The starting design is an 89-residue minibinder that lays its first two helices against a PadR family transcriptional regulator from Atopobiaceae, with its fourth helix adding polar contacts. All structures and binding effects here are computed, not measured.

Target: MILCVLLQGPSYGYEVSKRIRQISGDLYTVKETTLYSAFARLEKGGLVESFPQVAENGKRRTYYRITPAGIDHYQARCREWKLTKDVVGRFMEGCGA

Starting binder: SPLDKLSFDELMEVALELISEVVKKADKLGDDDLANSAMEAGVAIAKSETITRADLKEAANIALAFLEGGDRARAEREFDRFTEKLKAQ

Co-folded model of the target and the binder:
């Protein structure tokens, strides 16, 4: 979720959370407490890094950007998901046929 | 205060949940700066390896003050100060 948003460019934490809700739509709601831990884990793991930047309203914010390791991780998860989706699809075709 | 009766882990959970309520309220009000300041305080708590009970109580009290009708500008400043304190540790 977070890595997907940051592939589009650096973003501040609340902005990332808003984009995740927009992508998720009515499928499910991600709790903010889950996002706090996720940011912490991704930064500790070197998949995301933070940096200070001044927003257009003049306020200093912490921005996050994806690292090369984060890109590799996201691509690996996407490959695993494609494989899982294909397998599940074959089972569902056999079930619902 | 009721916070004094909680275990460290319970206090952390309560502080993070109260911060999340601030984020939700600020989001509904269109207050991006307050929502982000609260969210960054939550992330700082989750990142901290040295956070104390006093720190958690401070975060919870900042959130409670806003939710009980407090000033949004004060809440924003207090969360920013709290976050910078944790980052400096």
């Amino acid at each position: 979720m977070i890595l997907c948003v940051l592939l589009q460019g650096p973003s501040y934490g609340y902005e990332v959370s808003k984009r995740i809700r927009q992508i998720s739509g009515d499928l499910y709601t991600v709790k903010e407490t889950t996002l706090y831990s996720a940011f912490a884990r991704l930064e500790k793991g070197g998949l995301v890094e933070s940096f200070p930047q001044v927003a257009e309203n003049g306020k200093r914010r912490t921005y996050y950007r994806i690292t090369p390791a984060g890109i590799d991780h996201y691509q690996a998860r996407c490959r695993e998901w494609k494989l899982t989706k294909d397998v599940v699809g074959r089972f569902m075709e056999g079930c619902g046929a | 205060s009721p916070l004094d009766k909680l275990s460290f882990d319970e206090l952390m959970e309560v502080a993070l949940e109260l911060i999340s309520e601030v984020v939700k309220k600020a989001d509904k009000l269109g207050d991006d700066d307050l929502a982000n300041s609260a969210m960054e305080a939550g992330v700082a708590i989750a990142k901290s390896e040295t956070i104390t009970r006093a720190d958690l109580k401070e975060a919870a009290n900042i959130a409670l003050a806003f939710l009980e009708g407090g000033d949004r500008a004060r809440a924003e400043r207090e969360f920013d100060r709290f976050t910078e304190k944790l980052k400096a540790q």

Each design alters the current lead, initially this starting binder. Swaps always name binder residues.

Briefly, what do E40→K and D80→S do to binding? E40, in helix 2, hydrogen-bonds to target Y64, and D80, in helix 4, pairs with target K59.

Result: They are predicted to impair it severely, leaving no reliable pose. Removing two acids near the target's basic strand residues may be responsible.

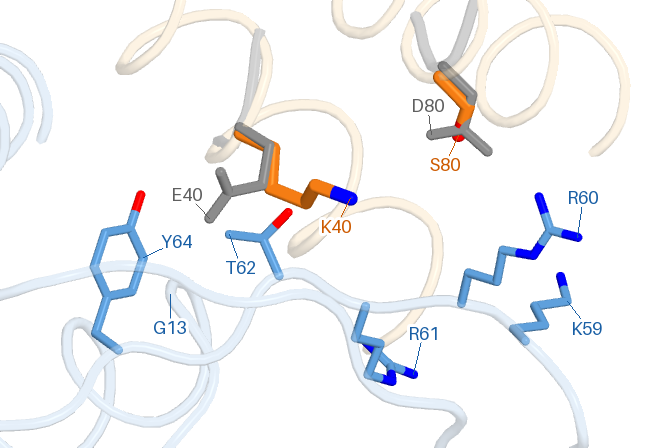
E40→K and D80→S near target K59, R61 and Y64, with old side chains gray, new ones orange and target residues blue. In every panel, a dashed line is a polar contact in that particular model; some don't hold up in repeat predictions, and the text doesn't count them.

Can I order M39→K and expect binding to hold? M39, in helix 2, rests against target G13, Y14, S17 and Y36.

Result: No, predicted binding drops sharply, and no dependable pose emerges. Burying a charge between these tyrosines is probably costly.

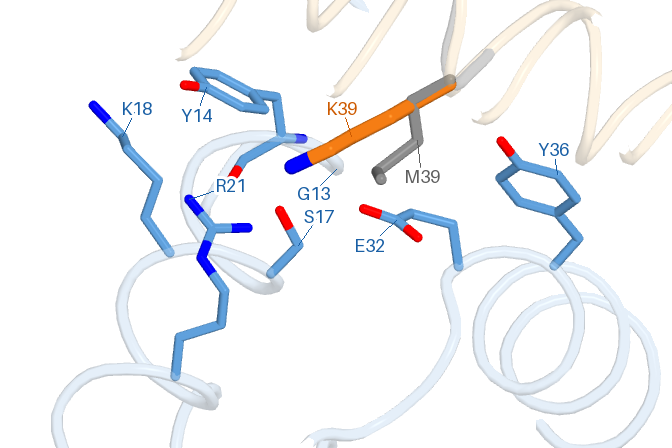
M39→K, overlaid on the earlier design's pose, near target Y14, S17 and Y36.

Do E40→R and E49→D help or harm? E40 bonds to target Y64, while loop residue E49 only grazes target K44.

Result: They harm predicted binding greatly, and the placement is uncertain. A positive charge at 40 is again suspect, though never tested alone.

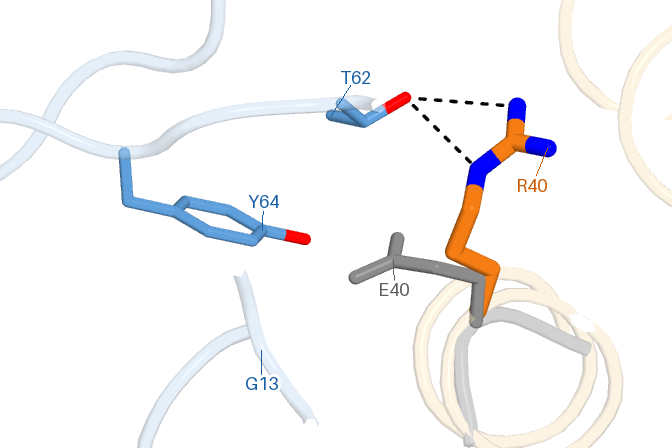
E40→R near target G13, T62 and Y64.

Up, down or flat: binding after D27→I? D27, in helix 1, hydrogen-bonds to target Y14 and forms a salt bridge with target R21.

Result: Down, by prediction. Isoleucine still touches the tyrosine but can make neither polar link, which likely explains the loss.

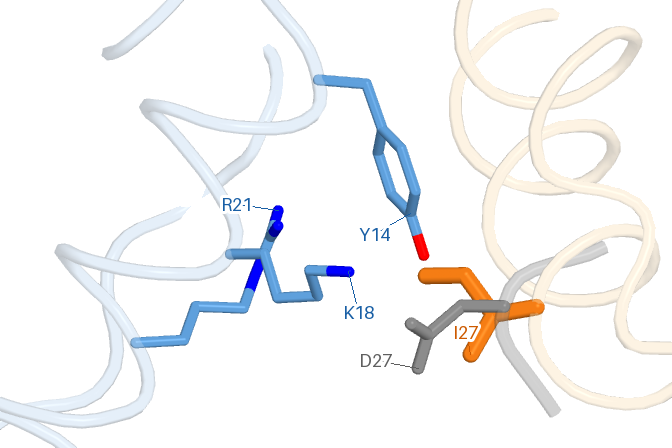
D27→I near target Y14, K18 and R21.

What is your verdict on D27→Q with N36→L? D27 holds target Y14 and R21. N36, in helix 2, lies against target Y12 and Y14 and bonds to the latter's backbone.

Result: A major predicted hindrance, with no credible pose. Glutamine lacks the charge and leucine the hydrogen-bonding group, so either could matter.

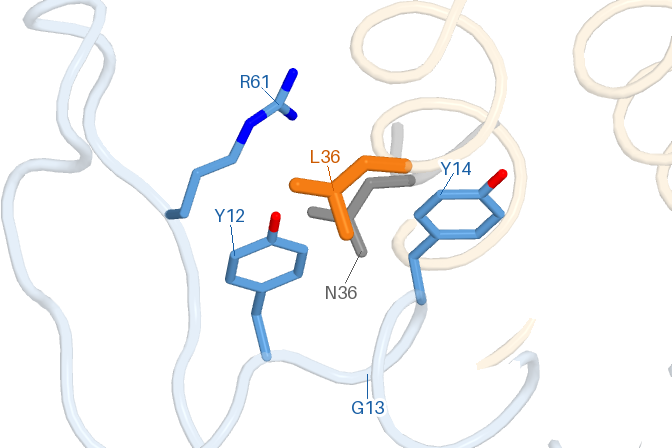
N36→L near target Y12, Y14 and R61.

How should A35→Q with M39→H bind compared with the current lead? Both helix 2 residues touch target Y14, and M39 also reaches target Y36.

Result: It should bind far worse, and its pose is unresolved. Glutamine may crowd the tyrosine, or histidine may be too polar here.

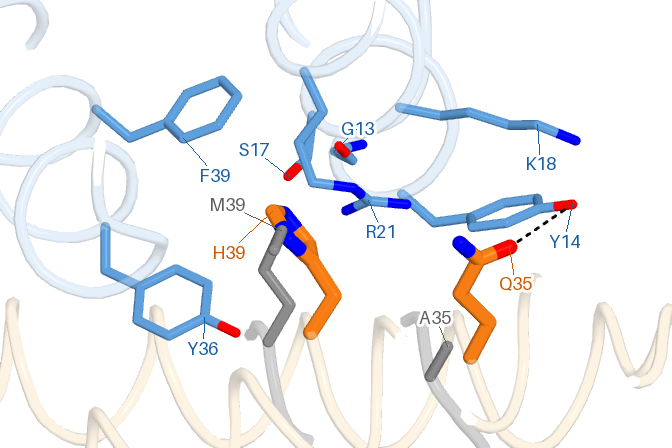
M39→H and A35→Q near target Y14, S17 and Y36.

Briefly, how do A35→S and A46→N affect binding? These helix 2 alanines sit against target Y14 and Y36, respectively.

Result: They impair it in the model. Both contacts survive and N46 adds target S37, while binder S20 shifts its hydrogen bond from target Y36 to E32. Polar groups may suit these aromatic faces poorly.

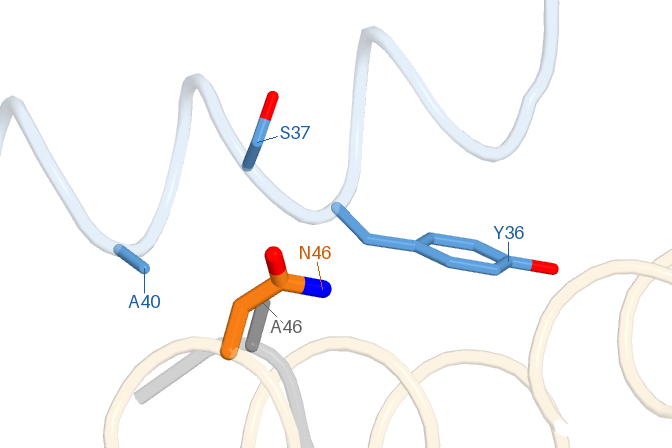
A46→N near target Y36, S37 and A40.

Can I order D27→R and expect binding to hold? The aspartate links target Y14 and R21.

Result: No, binding likely falls steeply, and no trustworthy pose is found. Arginine probably repels target R21 and K18, which would make reversing the charge costlier than removing it.

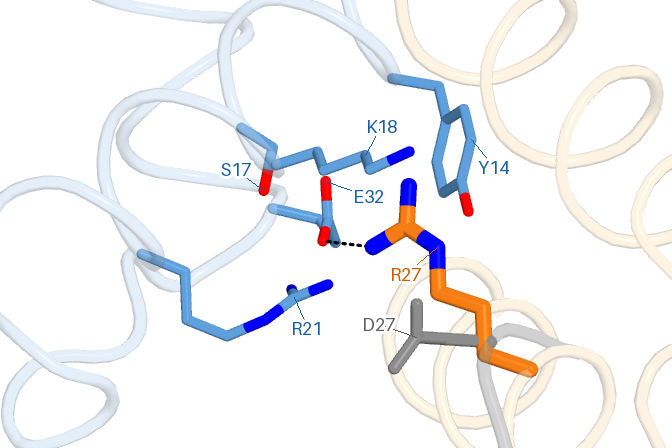
D27→R near target Y14, K18 and R21.

Tell me plainly: do D32→A and N36→E help or harm? D32, in helix 2, pairs with target K18, and N36 bonds to the target's Y14 backbone.

Result: They harm predicted binding. E36 keeps the backbone bond and reaches target R61, but the K18 bridge disappears and binder E40 moves from target Y64 to T62. Either loss could contribute.

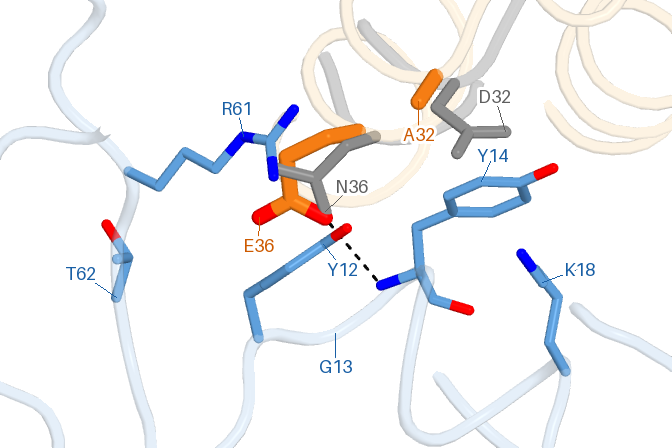
N36→E and D32→A near target Y14, K18 and R61.

Up, down or flat: binding after M39→F? The methionine nestles among target G13, Y14, S17 and Y36.

Result: Up, by prediction, and this becomes the current lead. The ring keeps those neighbours and adds the target's L35 and F39. It seems to fill a hydrophobic pocket more fully, consistent with the poor showing of lysine and histidine.

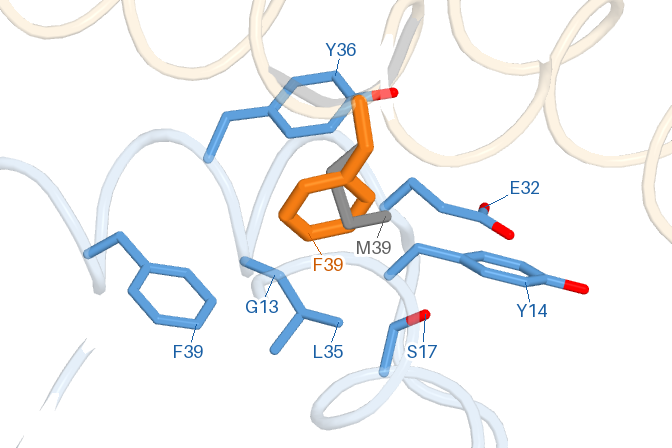
M39→F among target Y14, L35, Y36 and F39.

Are D27→I and A46→Y a help, a hindrance or neither? D27 links target Y14 and R21, and A46 touches target Y36.

Result: A large hindrance in the model. Y46 adds target S37, but both polar links at 27 vanish, and binder V23 and F39 lose target Y14. D27→I was already unfavorable alone, and tyrosine's bulk may compound that.

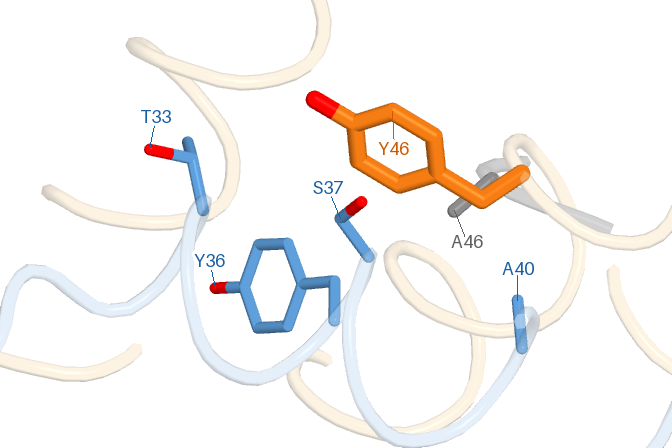
A46→Y near target T33, Y36, S37 and A40.

How should K25→R bind compared with the current lead? K25, in helix 1, has no lasting contact with the target.

Result: It should bind about the same, and the swap is not kept. Arginine preserves the charge and likewise makes no stable contact.

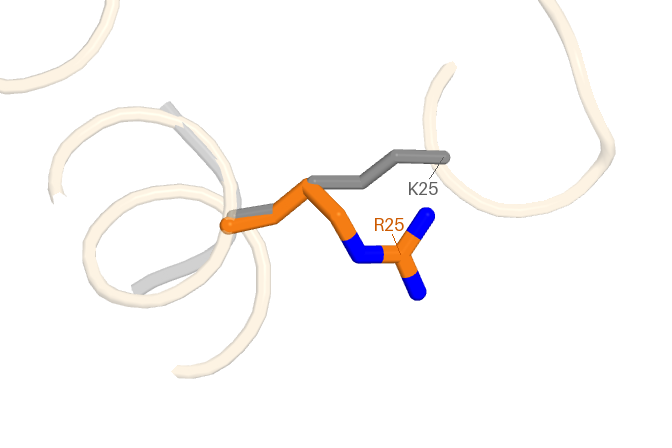
K25→R, with no target residue close enough to draw.

Briefly, what about V23→F with E40→V? V23, in helix 1, touches target Y14, and E40 bonds to target Y64.

Result: They are predicted to impair binding badly. F23 adds target E32, while V40 trades target Y64 for T62. The salt bridges to target K18 and R21 also break, suggesting that the helices sit differently.

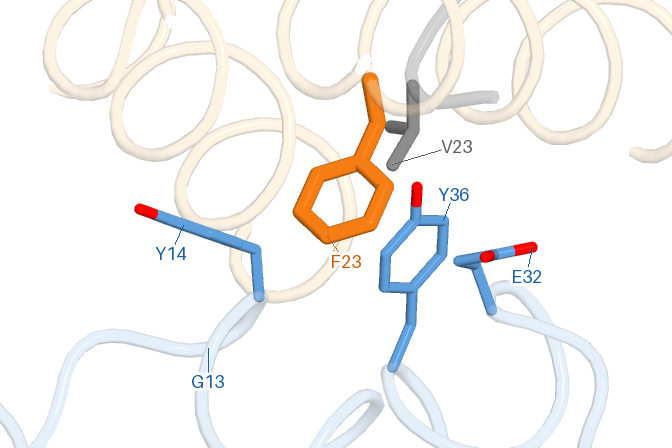
V23→F near target Y14, E32 and Y36.

Can I order I19→K and expect binding to hold? I19, in helix 1, leans on target Y36.

Result: No, binding likely drops. Lysine hardly reaches the ring, so it probably gives up packing without gaining a useful bond.

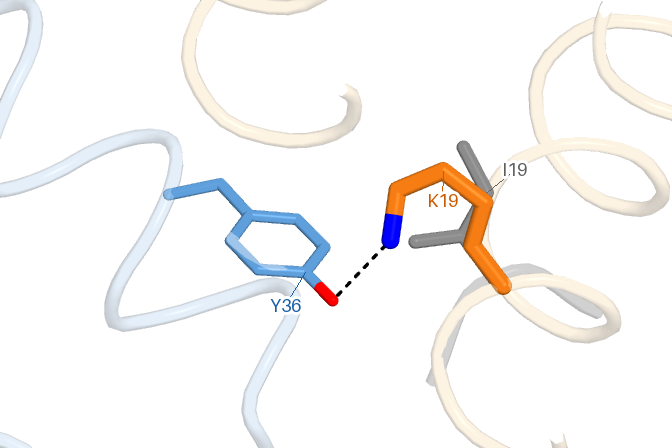
I19→K beside target Y36.

Does K47→I help or harm? K47, in helix 2, touches target A40 and pairs with target E43.

Result: It harms predicted binding. Isoleucine retains the alanine contact, so the missing salt bridge is the likely cause.

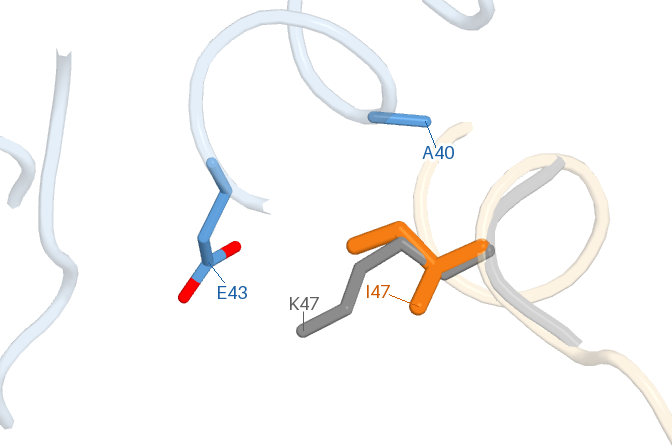
K47→I near target A40 and E43.

Up, down or flat: binding after I19→S with V43→I? Both residues touch target Y36, and V43, in helix 2, also meets target F39.

Result: Up, by prediction, and both swaps join M39→F in the current lead. S19 hydrogen-bonds to target Y36, and I43 extends to target Y64. Binder S20 now bonds to target E32 through its side chain and to target Y36 through its backbone. The added bonds and fuller packing may both help, but neither swap is tested alone.

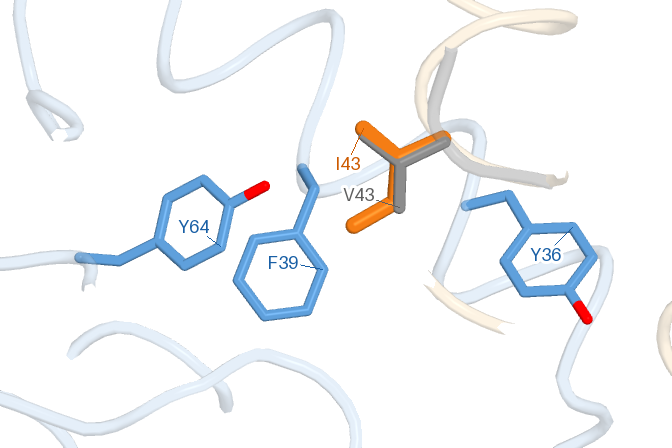
V43→I near target Y36, F39 and Y64.

What is your verdict on S20→A? S20, in helix 1, bonds to target E32 and, through its backbone, to target Y36.

Result: Neither help nor hindrance in the model, so serine stays. Alanine keeps the backbone bond and still touches target E32, suggesting that the hydroxyl contributes little.

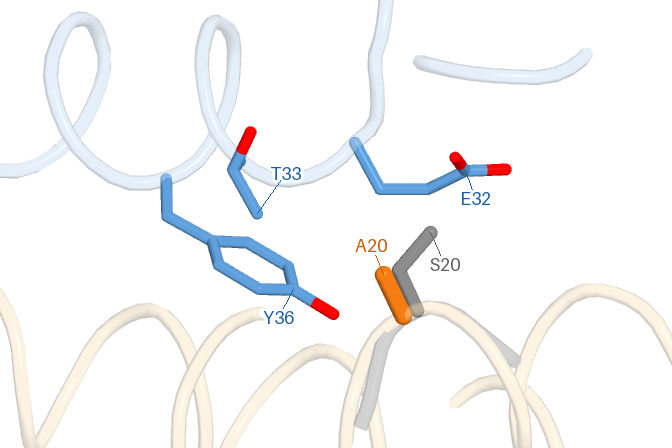
S20→A near target E32, T33 and Y36.

The best design overall carries I19→S, M39→F and V43→I. It is predicted to bind far better than the starting binder, with a confidently modelled interface.

Final binder: SPLDKLSFDELMEVALELSSEVVKKADKLGDDDLANSAFEAGIAIAKSETITRADLKEAANIALAFLEGGDRARAEREFDRFTEKLKAQ

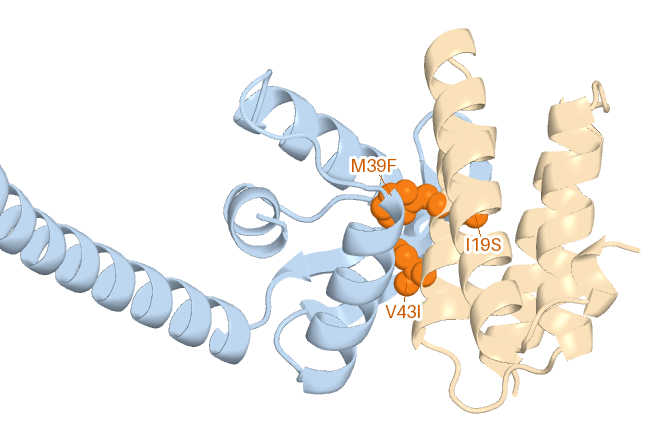
The final complex, with the target pale blue, the binder pale orange and side chains that differ from the start as orange spheres.

For this target, the predictions favor a hydrophobic centre ringed by matched charges. At the centre, they favor phenylalanine at binder position 39, between target Y14 and Y36. Isoleucine at binder 43 and serine at 19 are favored as a pair, packing against target Y36 and hydrogen-bonding to it, respectively.

Around that centre, they favor binder D27 facing target Y14 and R21, and binder K47 facing target E43. Evidence from paired swaps, which is less direct, supports binder D32 at target K18, N36 at the target's Y14 backbone, E40 at target Y64, and small nonpolar residues at binder 23, 35 and 46.

Binder positions 20 and 25 tolerate the mild swaps tried. The predictions discourage lysine at binder 19 or 39, positive charge at 27 and probably 40, and trading a salt bridge for a hydrophobic side chain.